# Mutating an antibody Fv against UPF0235 protein H2057_03165

The target is the bacterial UPF0235 protein H2057_03165.

Target sequence: MSRRKLQHNLWEELGYPKTIHVRVTPKASRNEICLDTLETGDKRLRVYVTTVPEDGKANKAVLALIAKTLSLSKSSLKIIQGETTRDKVIAINALPPQKQNLTAS

Starting Fv, numbered sequentially along each chain: VH: QVQLVQSGAEVRKPGASVTVSCKTSGYTFTDDGIVWVRQAPGQGLEWMGVIHLKSGETYFAQKFKGRVTLTRDTSTSTVFMELSSLRSDDTAIYYCARAFYDNPNYPHGSTFVFWGQGTLVTVSS VL: DIVMTQSPLSLPVTPGEAASISCRSSQSLKDRFGVSLLDWYLQKPGQSPQLLIYLAMMRYTGVPHRFSGSGSGTEFTLKISRVEAEDVGVYYCMQSLRDTTFGQGTKVEIK

Computed backbone of the complex, before any changes:
């Protein structure tokens, strides 16, 4: 399974989902997000954070990195599954950016 | 602002068909769905089906299979719901709704964020 | 079909009181990732439905904090911590895991 580096407008690329699925790697050499497509066809983000995997610290770093990467506020993100595991589901409480009434681009 | 604007009220006799349109504006979505929900007088909400705007894929509640046809015109961002072989118990307000916040890993799970104003369809003999 | 059962079906309240609405599904609403696909909608008199809560517990943008959702799997609760006059209407739970279905509705009204 190959993974790809992030493209601009990742939230838009995913279709403005209300949840994202992530696999977290703490103690990484750098903070990084990659898009991963599983054999099932499911899309997942691989999230690398430099922070240690201590209670709450890695989660805070993960949410901060996702918020920055998706151009969202941290307050719009909530871990709803996998609080204490590497596989997490994160809910997004934000509207997609508005586009004017365009027929097609 | 996302808006869904539905066509006006309709009156039909039993056995006829009716078409209700729903025009969306404000966003260009990937393959999001437009759902149809109806509400008989004094009753609750009843999901009828969904059409996906880009692919044209449709899914229907079992009760309505064979009587409901959903089509779309992507150039005008308009969805059409046709209900055939009308009966008096089809008298209801018909709503369209547009989902987004879909989970990309589970595209059939949806949340109906924006709703049309409703279209009253009256079926009377 | 997944059957959604709400309780109570009628809920008269005094303004300022808390209110609680139960929704039970005939089978688990968890998707393959453990997320419960349960929404709550409010239909105010003469209006189209409006989203309150999605994913069992996520408050939609602009929804007052007095509304909260909880539960998972087959049992869900919508709570209103202090009911206001503008909260009257019919509340529906809805599942979207399979062939989307609504609960019967709970009519909240001022007594």
């Amino acid at each position: 399974m190959s993974r790809r580096k992030l493209q601009h407008n990742l939230w838009e690329e995913l279709g403005y989902p209300k949840t994202i699925h992530v696999r977290v790697t703490p103690k990484a050499s750098r903070n990084e997000i990659c898009l991963d497509t599983l054999e099932t066809g499911d899309k997942r983000l691989r999230v690398y954070v430099t922070t240690v995997p201590e209670d709450g610290k890695a989660n805070k770093a993960v949410l901060a990195l996702i918020a920055k990467t998706l151009s969202l506020s941290k307050s719009s993100l909530k871990i709803i599954q996998g609080e204490t595991t590497r596989d997490k589901v994160i809910a997004i409480n934000a509207l997609p950016p508005q586009k004017q009434n365009l027929t097609a681009s | 602002q996302v808006q869904l604007v539905q066509s006006g009220a309709e009156v039909r006799k039993p056995g006829a068909s009716v078409t209700v349109s729903c025009k969306t504006s404000g966003y260009t979505f990937t393959d999001d769905g437009i759902v149809w929900v109806r509400q008989a007088p004094g009753q609750g909400l009843e999901w009828m089906g969904v059409i996906h705007l880009k692919s044209g894929e449709t899914y229907f509640a079992q009760k309505f299979k064979g009587r409901v046809t959903l089509t779309r015109d992507t150039s005008t961002s308009t969805v059409f719901m046709e209900l055939s072989s009308l009966r008096s118990d089809d008298t209801a307000i018909y709503y369209c709704a547009r989902a987004f916040y879909d989970n990309p890993n589970y595209p059939h799970g949806s949340t109906f964020v924006f709703w049309g104003q409703g279209t009253l369809v009256t079926v009377s003999s | 079909d997944i059957v959604m059962t709400q309780s109570p079906l009628s809920l008269p309240v005094t303004p300022g009181e808390a209110a609680s609405i139960s929704c039970r599904s005939s089978q688990s609403l968890k998707d393959r990732f453990g997320v419960s696909l349960l929404d709550w909608y409010l239909q105010k008199p003469g209006q189209s439905p409006q989203l309150l809560i999605y994913l069992a517990m996520m408050r939609y943008t602009g929804v007052p904090h007095r509304f909260s959702g909880s539960g998972s799997g087959t049992e869900f609760t919508l709570k209103i911590s202090r009911v206001e006059a503008e909260d009257v209407g019919v509340y529906y739970c809805m599942q979207s895991l399979r062939d989307t279905t609504f609960g019967q509705g709970t009519k909240v009204e001022i007594k």

All structures and outcomes here are model predictions, so experiments might show something different.

## VH D31H + VL Y60F

VH Asp31, in CDR-H1, has no stable contact with the target, while VL Tyr60, in CDR-L2, grazes target Leu95. The variant is predicted to engage the target more strongly than the starting design, and it becomes the template for further mutations.

VH His31 rests against target Gly15, and VL Phe60 against target Leu95, plausibly a better match without the hydroxyl. The pose also shifts, adding hydrogen bonds from VH Asp102 to target Thr19 and from the VH Gly109 backbone to target Lys18. Neither mutation can be credited alone.

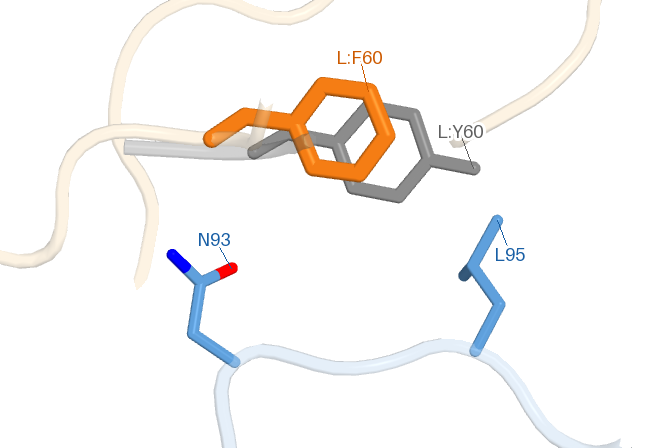
VL Y60F beside target Asn93 and Leu95, with the old side chain gray, the new one orange and target residues blue. In every panel, a dashed line is a polar contact in that particular model; the text follows the consensus of the predictions, so the two can differ.

## VH S110W + VL L55E

VH Ser110, in CDR-H3, brushes target Lys18, and VL Leu55, in CDR-L2, lightly touches target Lys18, Thr19, Ile80 and Ala91. The predicted outcome is a greatly destabilized complex, so the template stays.

The candidate cannot be placed reliably on the target. Tryptophan may be too bulky, or glutamate may be costly to bury near nonpolar side chains, but no contacts are available to test either idea.

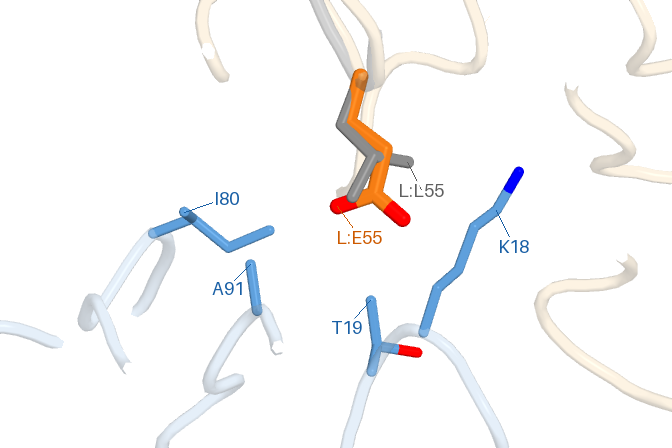
VL L55E, laid onto the template's pose, with target Lys18, Thr19, Ile80 and Ala91.

## VH Y27S + VH G109L

VH Tyr27, in CDR-H1, skims the target loop from Gln98 to Asn101, and the backbone of VH Gly109, in CDR-H3, bonds to target Lys18. The modelled interaction is essentially unaffected, and the template is kept.

VH Ser27 sits against target Gln98, while VH Leu109 loses contact. The backbones of VH Tyr101 and Asp102 pair with the target backbone at Lys18 and Thr19, replacing the earlier Thr19 bond. Gains and losses may cancel.

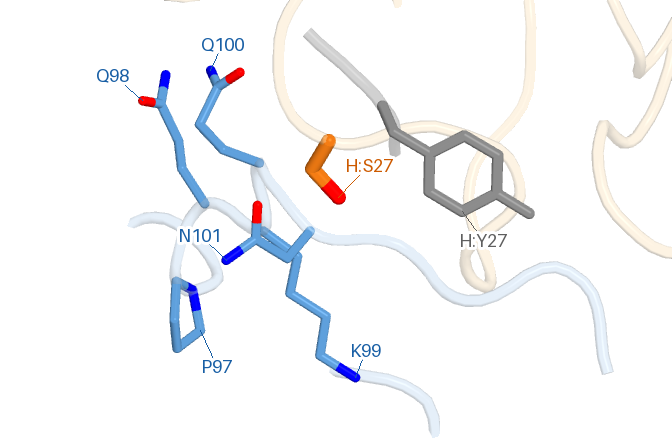
VH Y27S beside target Pro97 through Asn101.

## VH F29W + VH G109W + VL R32L

VH Phe29, in CDR-H1, has no lasting contact, VH Gly109 bonds to target Lys18, and VL Arg32, in CDR-L1, forms a salt bridge with target Asp42. In this variant, the binder's predicted hold is weaker, and the mutations are dropped.

None of the new residues engages steadily. VH Thr30 and Tyr101 gain contacts, but VH Asp102 loses its bond to target Thr19. The previous candidate tolerates a Gly109 replacement, so leaving target Asp42 without its VL partner is a plausible cost.

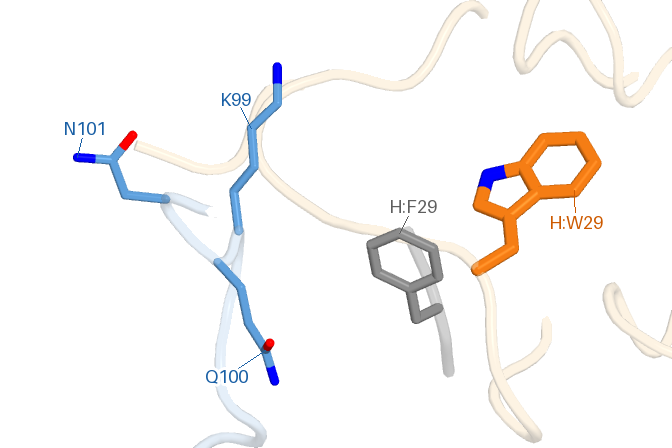
VH F29W with target Lys99, Gln100 and Asn101.

## VH F29R + VH D102T + VL M58F

VH Phe29 has no steady partner. VH Asp102, in CDR-H3, lies against target Lys18 and bonds to Thr19, while VL Met58, in CDR-L2, contacts target Lys78 and Ala91. By the model's reckoning, this candidate is a far weaker binder than the template, which stays.

No trustworthy pose emerges to explain why. One possibility is that a rigid ring cannot fit where flexible methionine does.

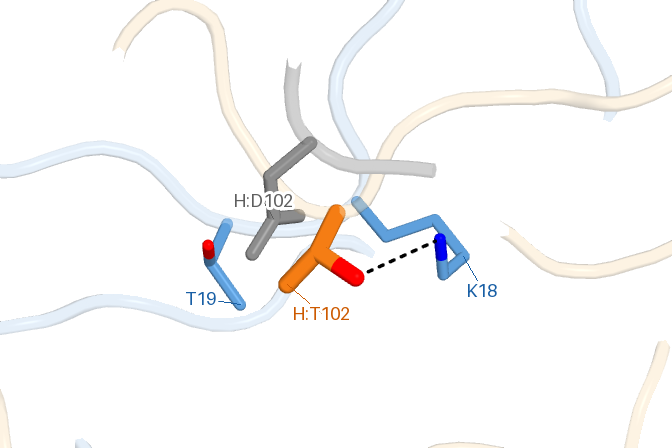
VH D102T with target Lys18 and Thr19.

## VH F29L + VL R32W + VL Y54M

VH Phe29 lacks firm contacts, and VL Arg32 pairs with target Asp42. The framework residue VL Tyr54 hydrogen-bonds to target Asn93 and the Ile92 backbone. The variant is predicted to engage the target far less strongly than the template and is set aside.

VH Leu29 grazes target Leu102, and VL Trp32 leans on target Leu38 and Asp42 without a salt bridge. VL Met54, lacking a hydroxyl, only brushes the tyrosine's partners. The lost polar bonds probably outweigh the added packing.

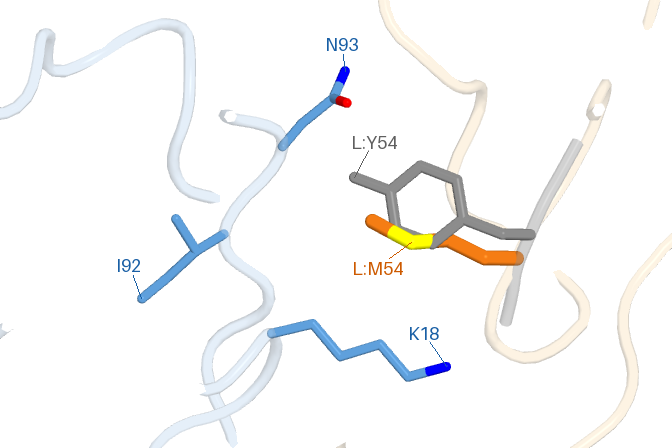
VL Y54M with target Lys18, Ile92 and Asn93.

## VH Y101R + VH D102V + VH P104A

In the template's CDR-H3, VH Tyr101 and Pro104 have no stable contacts, while Asp102 touches target Lys18 and bonds to Thr19. The computed outcome is a more stable complex, and this candidate becomes the template.

VH Arg101 and Val102 bond backbone to backbone with target Lys18, and Val102 also bonds to and packs against target Thr19. VH Ala104 meets target Leu14 and Pro17, and VH Asn105 engages target Asp42 and Lys43, although VH Gly109 and Thr111 lose their bonds to target Lys18. Valine favors an extended backbone and removing proline frees the loop, which together may improve pairing with the target strand.

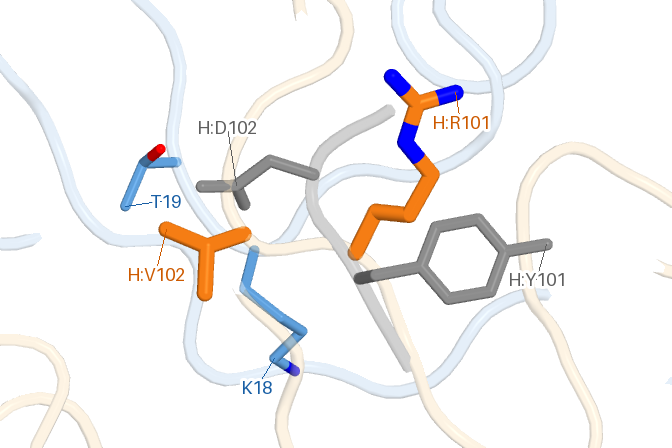
VH D102V and VH Y101R with target Lys18 and Thr19.

## VH T30S + VH F114D

VH Thr30, in CDR-H1, just reaches target Tyr16, and VH Phe114, in CDR-H3, rests on target Leu95. The binder's modelled hold is weaker in this variant, so the template stays.

Neither new residue keeps a steady contact. The likelier cost is at VH position 114, where a short, charged aspartate cannot replace a nonpolar ring against leucine.

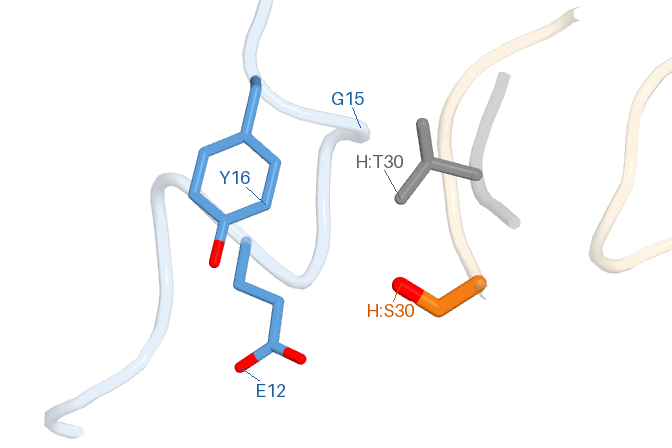
VH T30S with target Glu12, Gly15 and Tyr16.

## VH Y27A + VL R32S + VL G34Y

VH Tyr27 now lies along target Pro96, Pro97 and Gln98. In CDR-L1, VL Arg32 pairs with target Asp42, and the VL Gly34 backbone bonds to target Gln81. The model rates this candidate a weaker binder than the template, and it is not kept.

VL Tyr34 preserves the backbone bond, but VH Ala27 and VL Ser32 fall out of contact. These short side chains probably cannot make up for the lost ring packing and salt bridge.

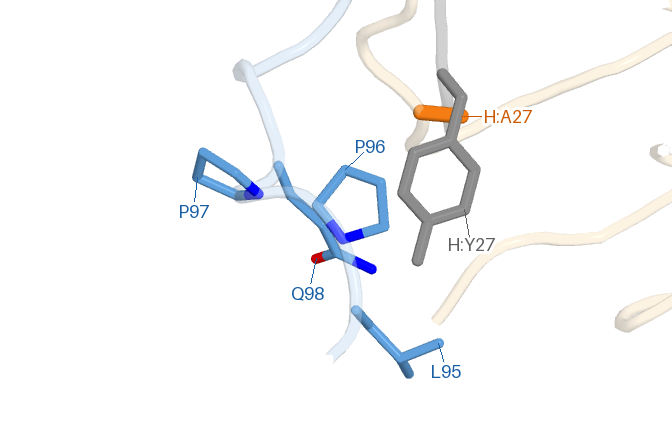
VH Y27A beside target Leu95 through Gln98.

## VL F33L + VL F60H

VL Phe33, in CDR-L1, only skims target His21, Gln81 and Val89, while VL Phe60 rests on target Leu95. The variant is predicted to engage the target more strongly than the template and replaces it.

VL Leu33 settles against target His21 and Val89. VL His60 merely brushes target Asn93 and Leu95, and VL Tyr54 loses its packing against Asn93. The smaller leucine may fit this strand surface better, although neither mutation is tested alone.

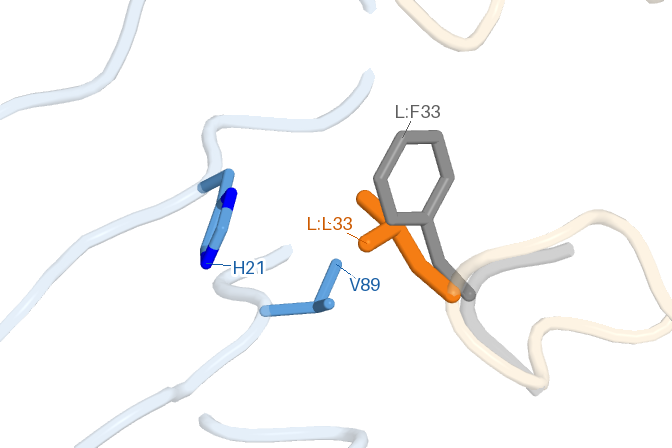
VL F33L with target His21 and Val89.

## VH F100Y + VH N105A + VL R32Y

In CDR-H3, VH Phe100 contacts target Tyr16, Lys18 and Pro96, and VH Asn105 touches target Asp42 and Lys43, bonding to the latter's backbone. VL Arg32 makes its salt bridge. The predicted outcome is a destabilized complex, and the template stays.

VH Tyr100 loses target Tyr16, and VH Ala105 only grazes target Asp42. VL Tyr32 replaces the salt bridge with a hydrogen bond and packing. The CDR-H3 losses may outweigh new contacts from VH Arg101 and VL Leu55.

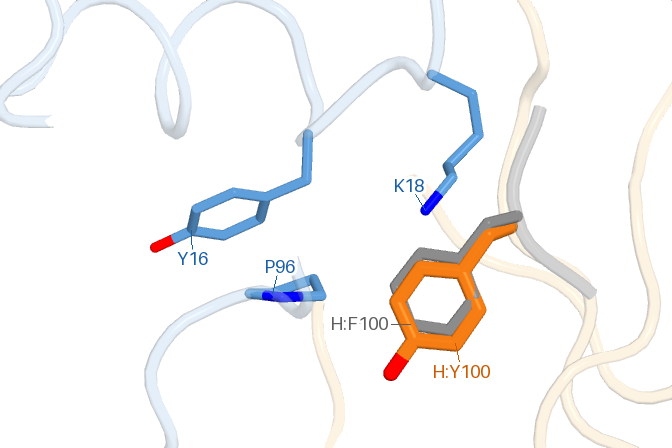
VH F100Y with target Tyr16, Lys18 and Pro96.

## VH N103L + VL R32Y

VH Asn103, in CDR-H3, brushes target Thr19, and VL Arg32 pairs with target Asp42. The computed interaction suffers, so neither mutation is carried forward.

VH Leu103 reaches target Ile20, and nearby CDR-H3 residues gain contacts. This time, however, VL Tyr32 hardly meets target Asp42, so the lost salt bridge may go uncompensated.

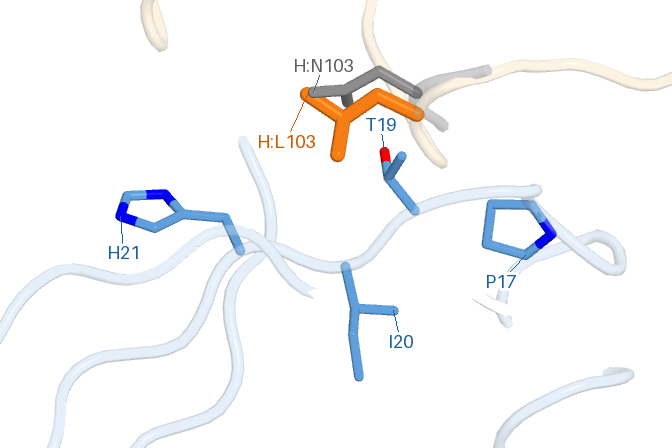
VH N103L with target Pro17, Thr19, Ile20 and His21.

## VH T28D + VH N103S

VH Thr28, in CDR-H1, lightly touches target Lys99, as VH Asn103 does target Thr19. The binder's predicted hold is about the same, and the template is retained.

VH Asp28 lies against target Lys99 without forming a salt bridge. VH Ser103 grazes target Pro17 and Thr19, and VH Arg101 gains contact with that proline. Both mutated side chains may be too peripheral to matter much.

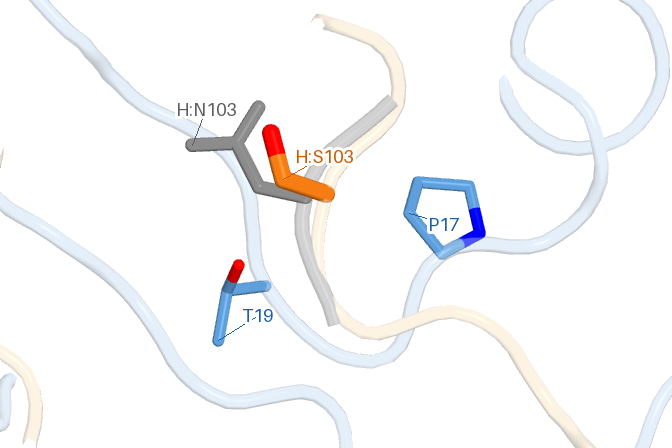
VH N103S with target Pro17 and Thr19.

## VH F100Y + VH N105A

VH Phe100 sits among target Tyr16, Lys18 and Pro96, and VH Asn105 holds target Asp42 and Lys43. By the model's reckoning, this candidate is a far weaker binder than the template, which stays.

VH Tyr100 again loses target Tyr16. VH Ala105 touches target Asp42 but has no amide to bond to the Lys43 backbone. Either loss may be responsible, despite contacts gained by VL Tyr54. The same pair fares less badly with VL R32Y, suggesting that tyrosine there helps in this background.

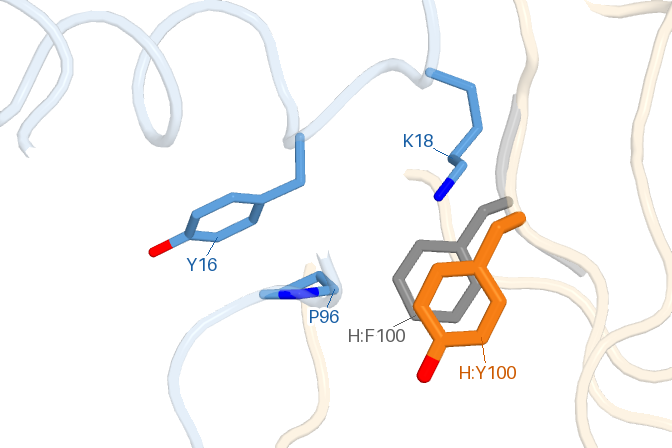
VH F100Y beside target Tyr16, Lys18 and Pro96.

## The final design

The best design is the template produced by VL F33L + VL F60H: VH: QVQLVQSGAEVRKPGASVTVSCKTSGYTFTHDGIVWVRQAPGQGLEWMGVIHLKSGETYFAQKFKGRVTLTRDTSTSTVFMELSSLRSDDTAIYYCARAFRVNANYPHGSTFVFWGQGTLVTVSS VL: DIVMTQSPLSLPVTPGEAASISCRSSQSLKDRLGVSLLDWYLQKPGQSPQLLIYLAMMRHTGVPHRFSGSGSGTEFTLKISRVEAEDVGVYYCMQSLRDTTFGQGTKVEIK

Relative to the start, it carries VH D31H + Y101R + D102V + P104A and VL F33L + Y60H. It is predicted to bind far better, with a confidently modelled interface.

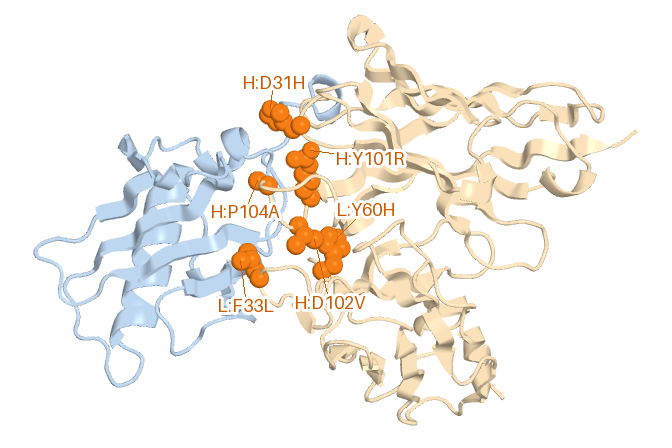
The final complex, with the target pale blue, the binder pale orange and side chains that differ from the start as orange spheres.

## What this target wants from a binder

The predictions favor a CDR-H3 whose backbone pairs with target Lys18 and Thr19, as VH Arg101 and Val102 do, with a small Ala104 against target Leu14 and Pro17. They also favor VH Asn105 bonding to the target Lys43 backbone, and aromatic rings at VH Tyr27, Phe100 and Phe114 along the target loop from Leu95 to Gln98.

In VL, the favored side chains are aliphatic Leu33 and Val35 around target Val89, flexible Met57 and Met58 near target Lys78, and a hydrogen-bonding Tyr54 at target Asn93. VL Arg32 is the safest partner for target Asp42: every candidate replacing it falls behind its template, although it is never changed alone and tyrosine does better in one weakened background.

The predictions argue against acidic residues at the nonpolar contacts of VL position 55 and VH position 114, and against large rings at VH position 110 or VL position 58, though each is seen only alongside other mutations. They also strongly disfavor VH F100Y + N105A.